Substitutions in an antibody against a leucine-rich repeat protein

A surface that mixes exposed hydrophobic side chains with acidic ones poses a chemical problem: a binder must cover the former without stripping water from the latter and leaving them unpaired. An antibody Fv was designed against such a site on a leucine-rich repeat domain-containing protein. All structures and effects on binding came from computation, not experiment.

Target: MKNLLVLIVGCLMVNQTYAQWTAVTDPNFEAFLEANGMGDGIPNNGQVLTANIENVTVLDLPSSAEVSDLTGIEDFSALEFLDFSANNVASVDLSQNTALHFTS

Starting antibody: VH: EVQLVQSGAEVKKPGESLNISCKASGYYFDVRYFAWVRQLPGKGLEWMGIIYLEDSETRYSPSFQGQVTISADKSISTAYLQWRSLKASDSAVYYCARFLFRISLFYLWGRGTLVTVSS VL: QSVLTQPPSVSGAPGQRVTISCAGSSSDLGEDTEVYWYQQLPGTAPKLLIYGNDIRRSGVPDRFSGSKSGTSASLAITGLQAEDEADYYCQSRGDSPNNLAVFGTGTKVTVL

This is the structural model for those sequences.
Amino acid sequence: MKNLLVLIVGCLMVNQTYAQWTAVTDPNFEAFLEANGMGDGIPNNGQVLTANIENVTVLDLPSSAEVSDLTGIEDFSALEFLDFSANNVASVDLSQNTALHFTS
Amino acid sequence: EVQLVQSGAEVKKPGESLNISCKASGYYFDVRYFAWVRQLPGKGLEWMGIIYLEDSETRYSPSFQGQVTISADKSISTAYLQWRSLKASDSAVYYCARFLFRISLFYLWGRGTLVTVSS
Amino acid sequence: QSVLTQPPSVSGAPGQRVTISCAGSSSDLGEDTEVYWYQQLPGTAPKLLIYGNDIRRSGVPDRFSGSKSGTSASLAITGLQAEDEADYYCQSRGDSPNNLAVFGTGTKVTVL
């Protein structure tokens, strides 16, 4: 009983201290976001802070980013402009990007 | 928030050199293009050139080719506009802007740098 | 550098509607070319208002609207307010590497 209560309290405290995060499965996409102030400051951990991307309105990916998978883009809720034409992205789900007006 | 911070106003004489700067500060998310735009007193806007920050590749408007030098230092997210020898006709406000090359959109502007060239 | 033609000035009383025309050649403002609009308040930098002919930038009031037909575009301001007194520039993408952007001549809006 006492040990179970401590574990429950520990889980709640951990949950209360975590910010919202966005999974980013392509390490090249994560590296681009980290290099441009949109990451969580921890390279190559498969995630970025949602707070650092949710107000981004323009995302213009250079060919040097070498992005193949835009998973995580769904949390760019303010995105108006997206250009990934210089990259090798086969498919992308933009159904959550309701502010988007230009995609290439 | 993303801002373009331009260097301060300049008062110069003809024949002097000048280097003005534009720094992207705060949160930013693309490194592709800065543009320079001139506004002569009482006149409209004229694009001067663009620079790709990543590799410093530049493209000039024909009217400005050979008249100015555009350069960048990506390590500090800064673009530069440089004159070797100023003329009185260079008196203007010079804006930097973030530029979406594919659609030619100037989506974020600096406050401008006033350059006054007079004897 | 080529330019798009705008009237030098337009005026209206508070609450009225004003329109600003923007016209160009087919090479500067063709049927497939989009028009953008910038507001320049006195003593300040230009600010993007409208892109893609008729899409308001985030934070721009809905009293600003854009339209385009052929080689001609228009910006409308309804419910005119004193704070709308500014210079307005249209802009298109040019059709060549030497003509990436074509700005309009600018229109001063005066609120009476």

Heavy- and light-chain residues carry the prefixes H: and L:, target residues carry none, and numbering is sequential along each chain. Each trial was compared with the parent, the best design up to that point.

1. H:leucine 100 to methionine altered a CDR-H3 residue that lay against Val58, Asp60 and Phe81. It yielded a binder predicted to grip the target less firmly than the parent. No reliable pose emerged, but branched leucine may have fitted this patch better than flexible methionine.

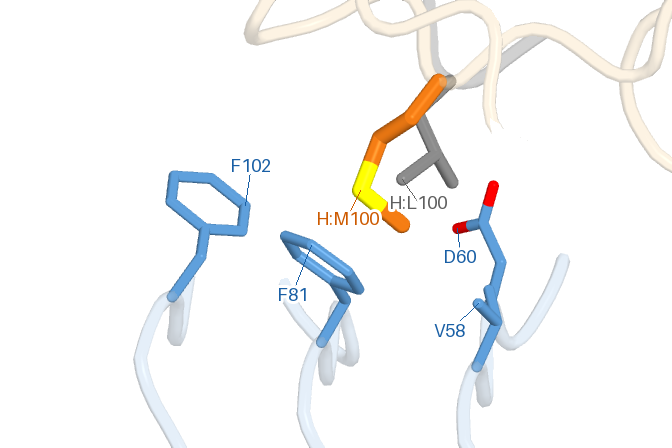
H:leucine 100 to methionine near Val58, Asp60 and Phe81, with the old side chain gray, the new one orange and target residues blue. These views use one predicted model apiece and draw its polar contacts as dashes; the text follows the consensus of the predictions, so the two can differ.

2. H:phenylalanine 29 to tryptophan was paired with H:tyrosine 52 to valine. The phenylalanine, in CDR-H1, had rested on Met38, Val56 and Val58, while the tyrosine, in CDR-H2, grazed Pro62. Predicted binding resembled the parent's. H:Trp29 instead met Asn36, forming a backbone-to-backbone hydrogen bond, and H:Val52 made no lasting contact. The separate effects were unresolved.

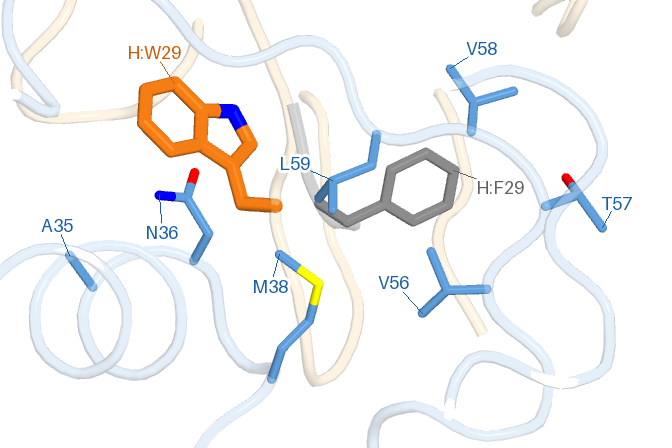
H:phenylalanine 29 to tryptophan, with Asn36, Met38, Val56 and Val58.

3. H:phenylalanine 29 to leucine removed the same ring from Met38, Val56 and Val58. The variant was classed as enhancing predicted affinity and became the parent. H:Leu29 made only the backbone hydrogen bond to Asn36, while H:Tyr28 now covered Met38 and Val56. The loop may have settled more favorably, although that bond had also formed in trial 2 without a gain.

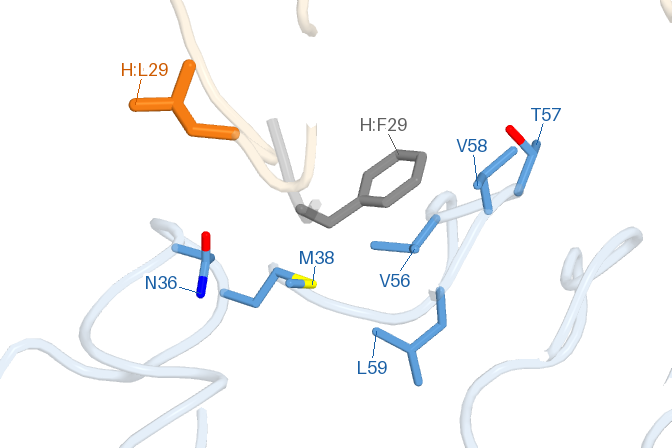
H:phenylalanine 29 to leucine, with Asn36, Met38, Val56 and Val58.

4. H:tyrosine 28 to serine shortened a side chain spanning Met38, Asn52 and Val56. The resulting binder was expected to hold less firmly than the parent. Serine formed a backbone hydrogen bond with Asn36, H:Tyr27 reached Val56, and L:Ser58 bonded to Glu80, but these apparently could not replace the lost packing.

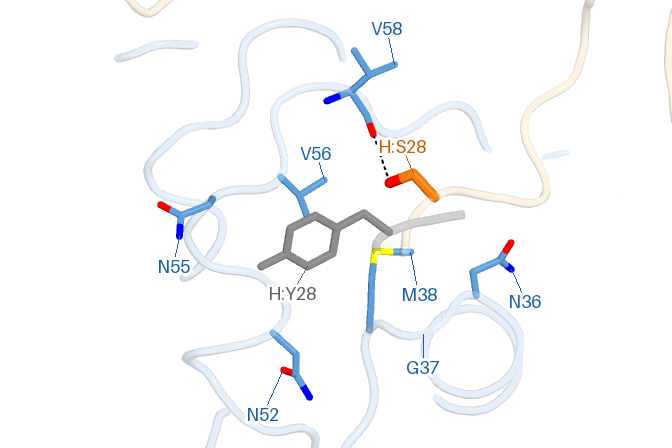
H:tyrosine 28 to serine, with Asn36, Met38, Asn52 and Val56.

5. H:glutamate 54 to serine accompanied H:leucine 100 to tyrosine. The glutamate had hydrogen-bonded to Ser64, and the leucine had touched Val58 and Phe81. Modelled binding trailed the parent's by a wide margin, with no dependable pose. Crowding by tyrosine would agree with trial 1, but neither substitution could be singled out.

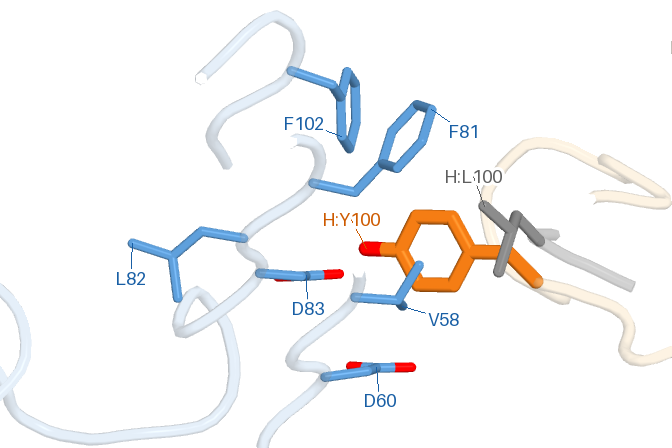
H:leucine 100 to tyrosine, with Val58, Asp60 and Phe81.

6. H:arginine 32 to serine was combined with L:glutamate 34 to tryptophan. In this parent, the arginine lay against Asp60 and hydrogen-bonded to Asn36, while the glutamate bonded to His101. The variant was rated as sharply lowering predicted affinity. It could not be placed with confidence, and losing either polar partner, or adding tryptophan's bulk, could have been responsible.

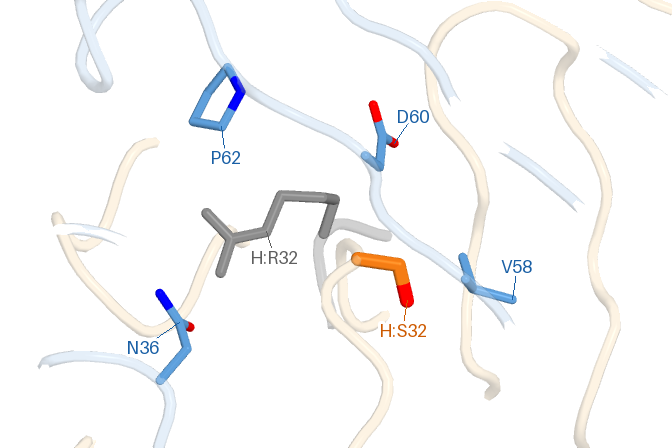
H:arginine 32 to serine, with Asn36, Asp60 and Pro62.

7. L:aspartate 28 to asparagine neutralized a CDR-L1 residue with no persistent target contact. It gave a binder computed to grip less firmly than the parent. Asparagine also stayed clear of the target, so the contacts did not explain the loss.

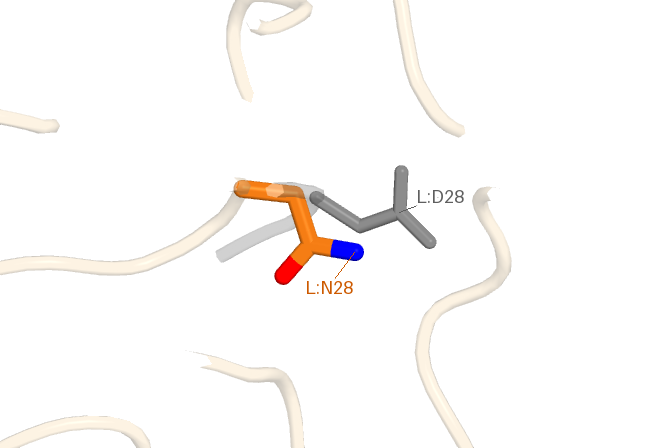
L:aspartate 28 to asparagine, with no target residue near enough to draw.

8. H:aspartate 30 to asparagine changed a residue that touched Phe32 and hydrogen-bonded to the Asp60 backbone. Expected binding was comparable to the parent's. Asparagine kept the bond and packed against Asp60 instead of Phe32, while a salt bridge between L:Arg57 and Glu80 disappeared. The backbone bond seemingly needed no negative charge.

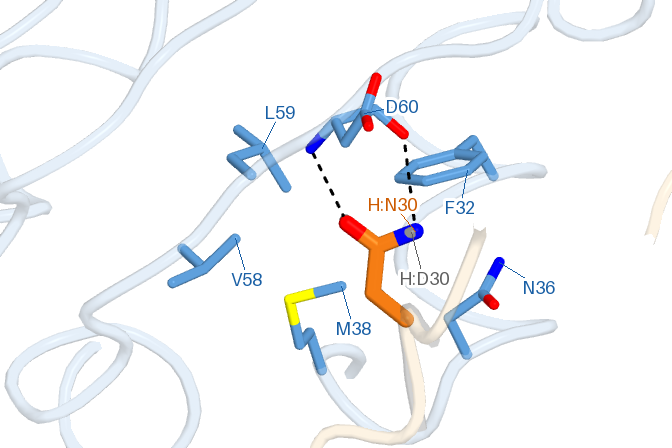
H:aspartate 30 to asparagine, with Phe32 and Asp60.

9. H:serine 104 to glycine trimmed a CDR-H3 residue that did not steadily touch the target. The variant was classed as preserving predicted affinity. Glycine added no contact, and the bridge from L:Arg57 to Glu80 again vanished, suggesting that it contributed little.

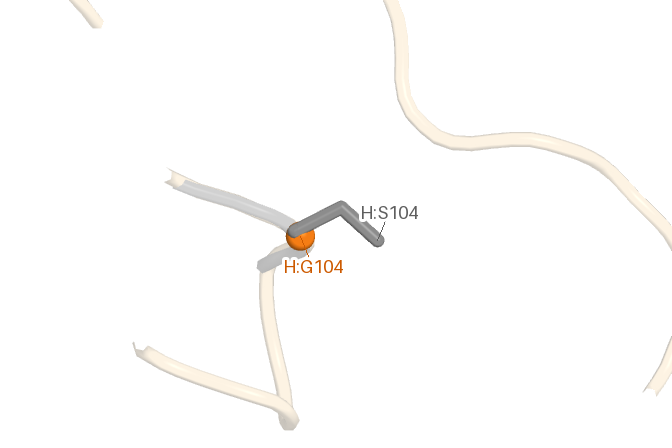
H:serine 104 to glycine, with no target residue in range.

10. H:aspartate 30 to asparagine was joined by H:tyrosine 52 to glutamate. The aspartate had contacted Phe32 and the Asp60 backbone, and the tyrosine had brushed Pro62. The pair yielded a binder predicted to grip far more firmly, and both were carried into the new parent. The new residues made the same contacts as the old, and the L:Arg57 bridge was lost. Comparison with trial 8 implicated H:Glu52, at least alongside H:Asn30, though its slight contact could not explain the gain. The effect may have been indirect, since H:Arg32 now formed salt bridges with Asp60 and Asp83.

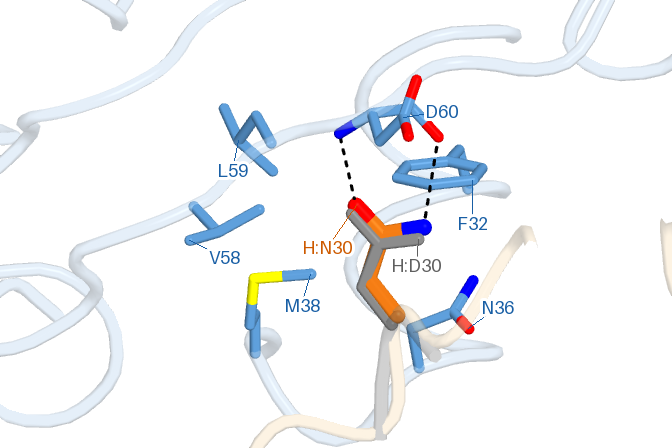
H:aspartate 30 to asparagine, shown beside Phe32, Leu59 and Asp60.

11. H:glutamate 54 to tyrosine came with H:tyrosine 107 to threonine. The glutamate had touched Pro62 and bonded to Ser64, while the tyrosine had touched Val58 and bonded to Thr57. Computed binding stayed near the parent's. H:Tyr54 kept only Pro62, H:Thr107 lost contact, and H:Arg32 released Asp83. New packing of H:Leu105 and L:Tyr51 on Phe81 may have compensated.

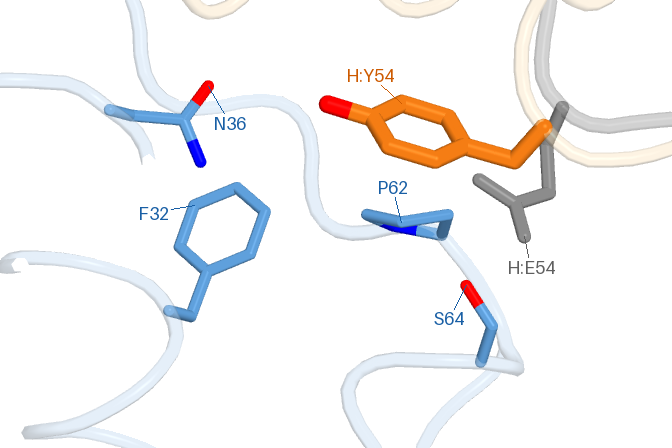
H:glutamate 54 to tyrosine, with Pro62 and Ser64.

12. H:tyrosine 28 to aspartate put a charge where the ring had covered Met38, Asn52 and Val56. The variant was rated as lowering predicted affinity. Aspartate reached only Val56, and H:Arg32 lost its bridge to Asp83. Like serine, aspartate was probably too short, and its charge was ill suited to this largely nonpolar patch.

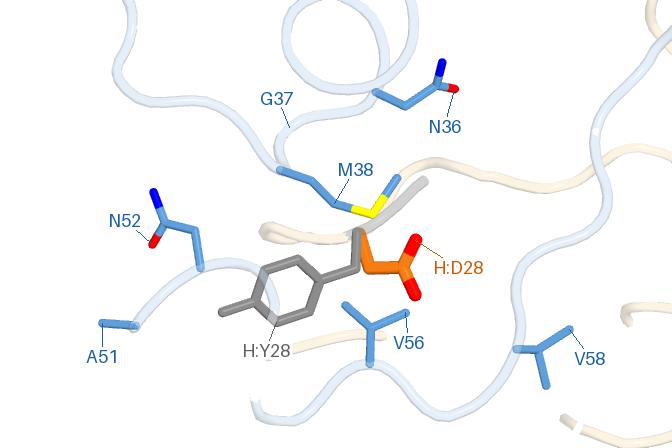
H:tyrosine 28 to aspartate, with Met38, Asn52 and Val56.

13. H:tyrosine 28 to glutamine replaced the ring on Met38, Asn52 and Val56 with an amide. This binder was expected to hold about as firmly as the parent. Glutamine packed against Met38 and Val56 and hydrogen-bonded to the Asn52 backbone. Reach therefore seemed more important than aromaticity.

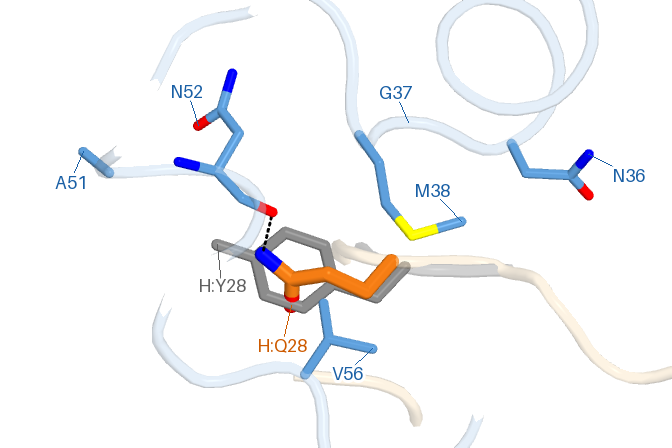
H:tyrosine 28 to glutamine, with Met38, Asn52 and Val56.

14. H:leucine 29 to arginine altered a residue whose only contact was its backbone hydrogen bond with Asn36. Predicted binding resembled the parent's. Arginine retained that bond and added nothing, as would be expected if the side chain now lay outside the interface.

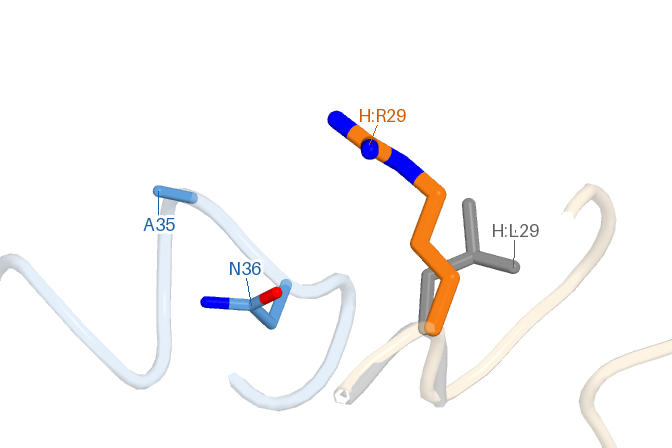
H:leucine 29 to arginine, with Ala35 and Asn36.

15. H:arginine 32 to serine removed a side chain that lay along Asp60, Leu61 and Pro62, bridged to Asp60 and Asp83, and bonded to the Leu61 backbone. The variant was classed as greatly lowering predicted affinity. Serine managed only a hydrogen bond to Asp60, and the pose shifted, pulling H:Tyr28 off Asn52 and Val56. The long, cationic arginine apparently anchored the loop, and its removal could have sufficed for the loss in trial 6.

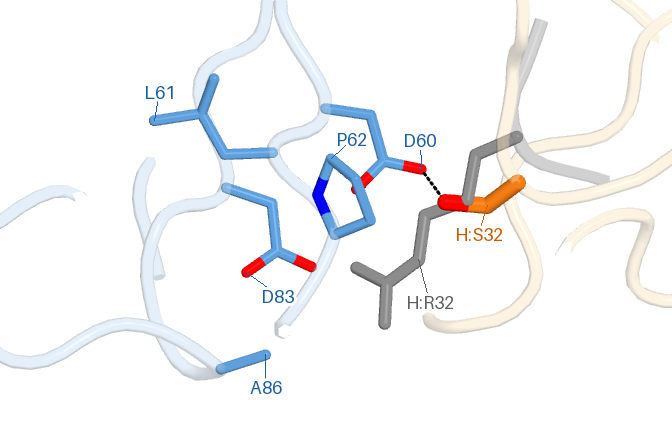
H:arginine 32 to serine, with Asp60, Leu61, Pro62 and Asp83.

The best design came from trial 10. It carried H:Leu29, H:Asn30 and H:Glu52, and was predicted to bind far better than the starting antibody.

Final antibody: VH: EVQLVQSGAEVKKPGESLNISCKASGYYLNVRYFAWVRQLPGKGLEWMGIIELEDSETRYSPSFQGQVTISADKSISTAYLQWRSLKASDSAVYYCARFLFRISLFYLWGRGTLVTVSS VL: QSVLTQPPSVSGAPGQRVTISCAGSSSDLGEDTEVYWYQQLPGTAPKLLIYGNDIRRSGVPDRFSGSKSGTSASLAITGLQAEDEADYYCQSRGDSPNNLAVFGTGTKVTVL

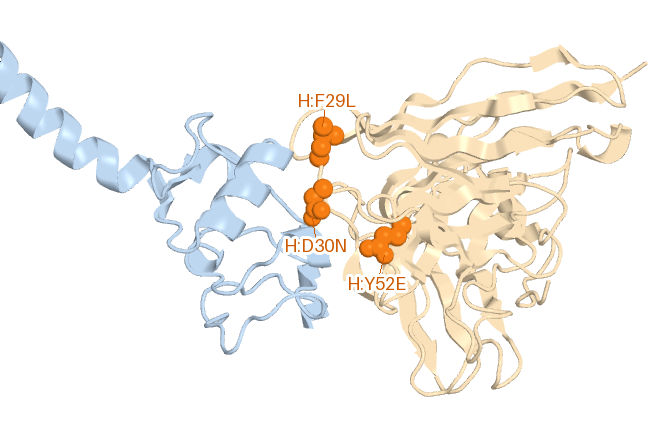
The final complex, with the target pale blue, the antibody pale orange and side chains differing from the start as orange spheres.

The predictions favored arginine at H:32 to pair with Asp60 and Asp83, a long, uncharged side chain at H:28 to cover Met38 and Val56, and leucine at H:100 against Val58 and Phe81. They preferred leucine to phenylalanine at H:29, tolerated arginine there, and favored H:Asn30 together with H:Glu52. H:Arg102 against Asp83, H:Ile103 against Phe81 and Phe102, and L:Tyr51 against Glu80 and His101 also carried the modelled interface but were never varied. The predictions argued against short residues at H:28 or H:32, replacing H:Leu100, and asparagine at L:28.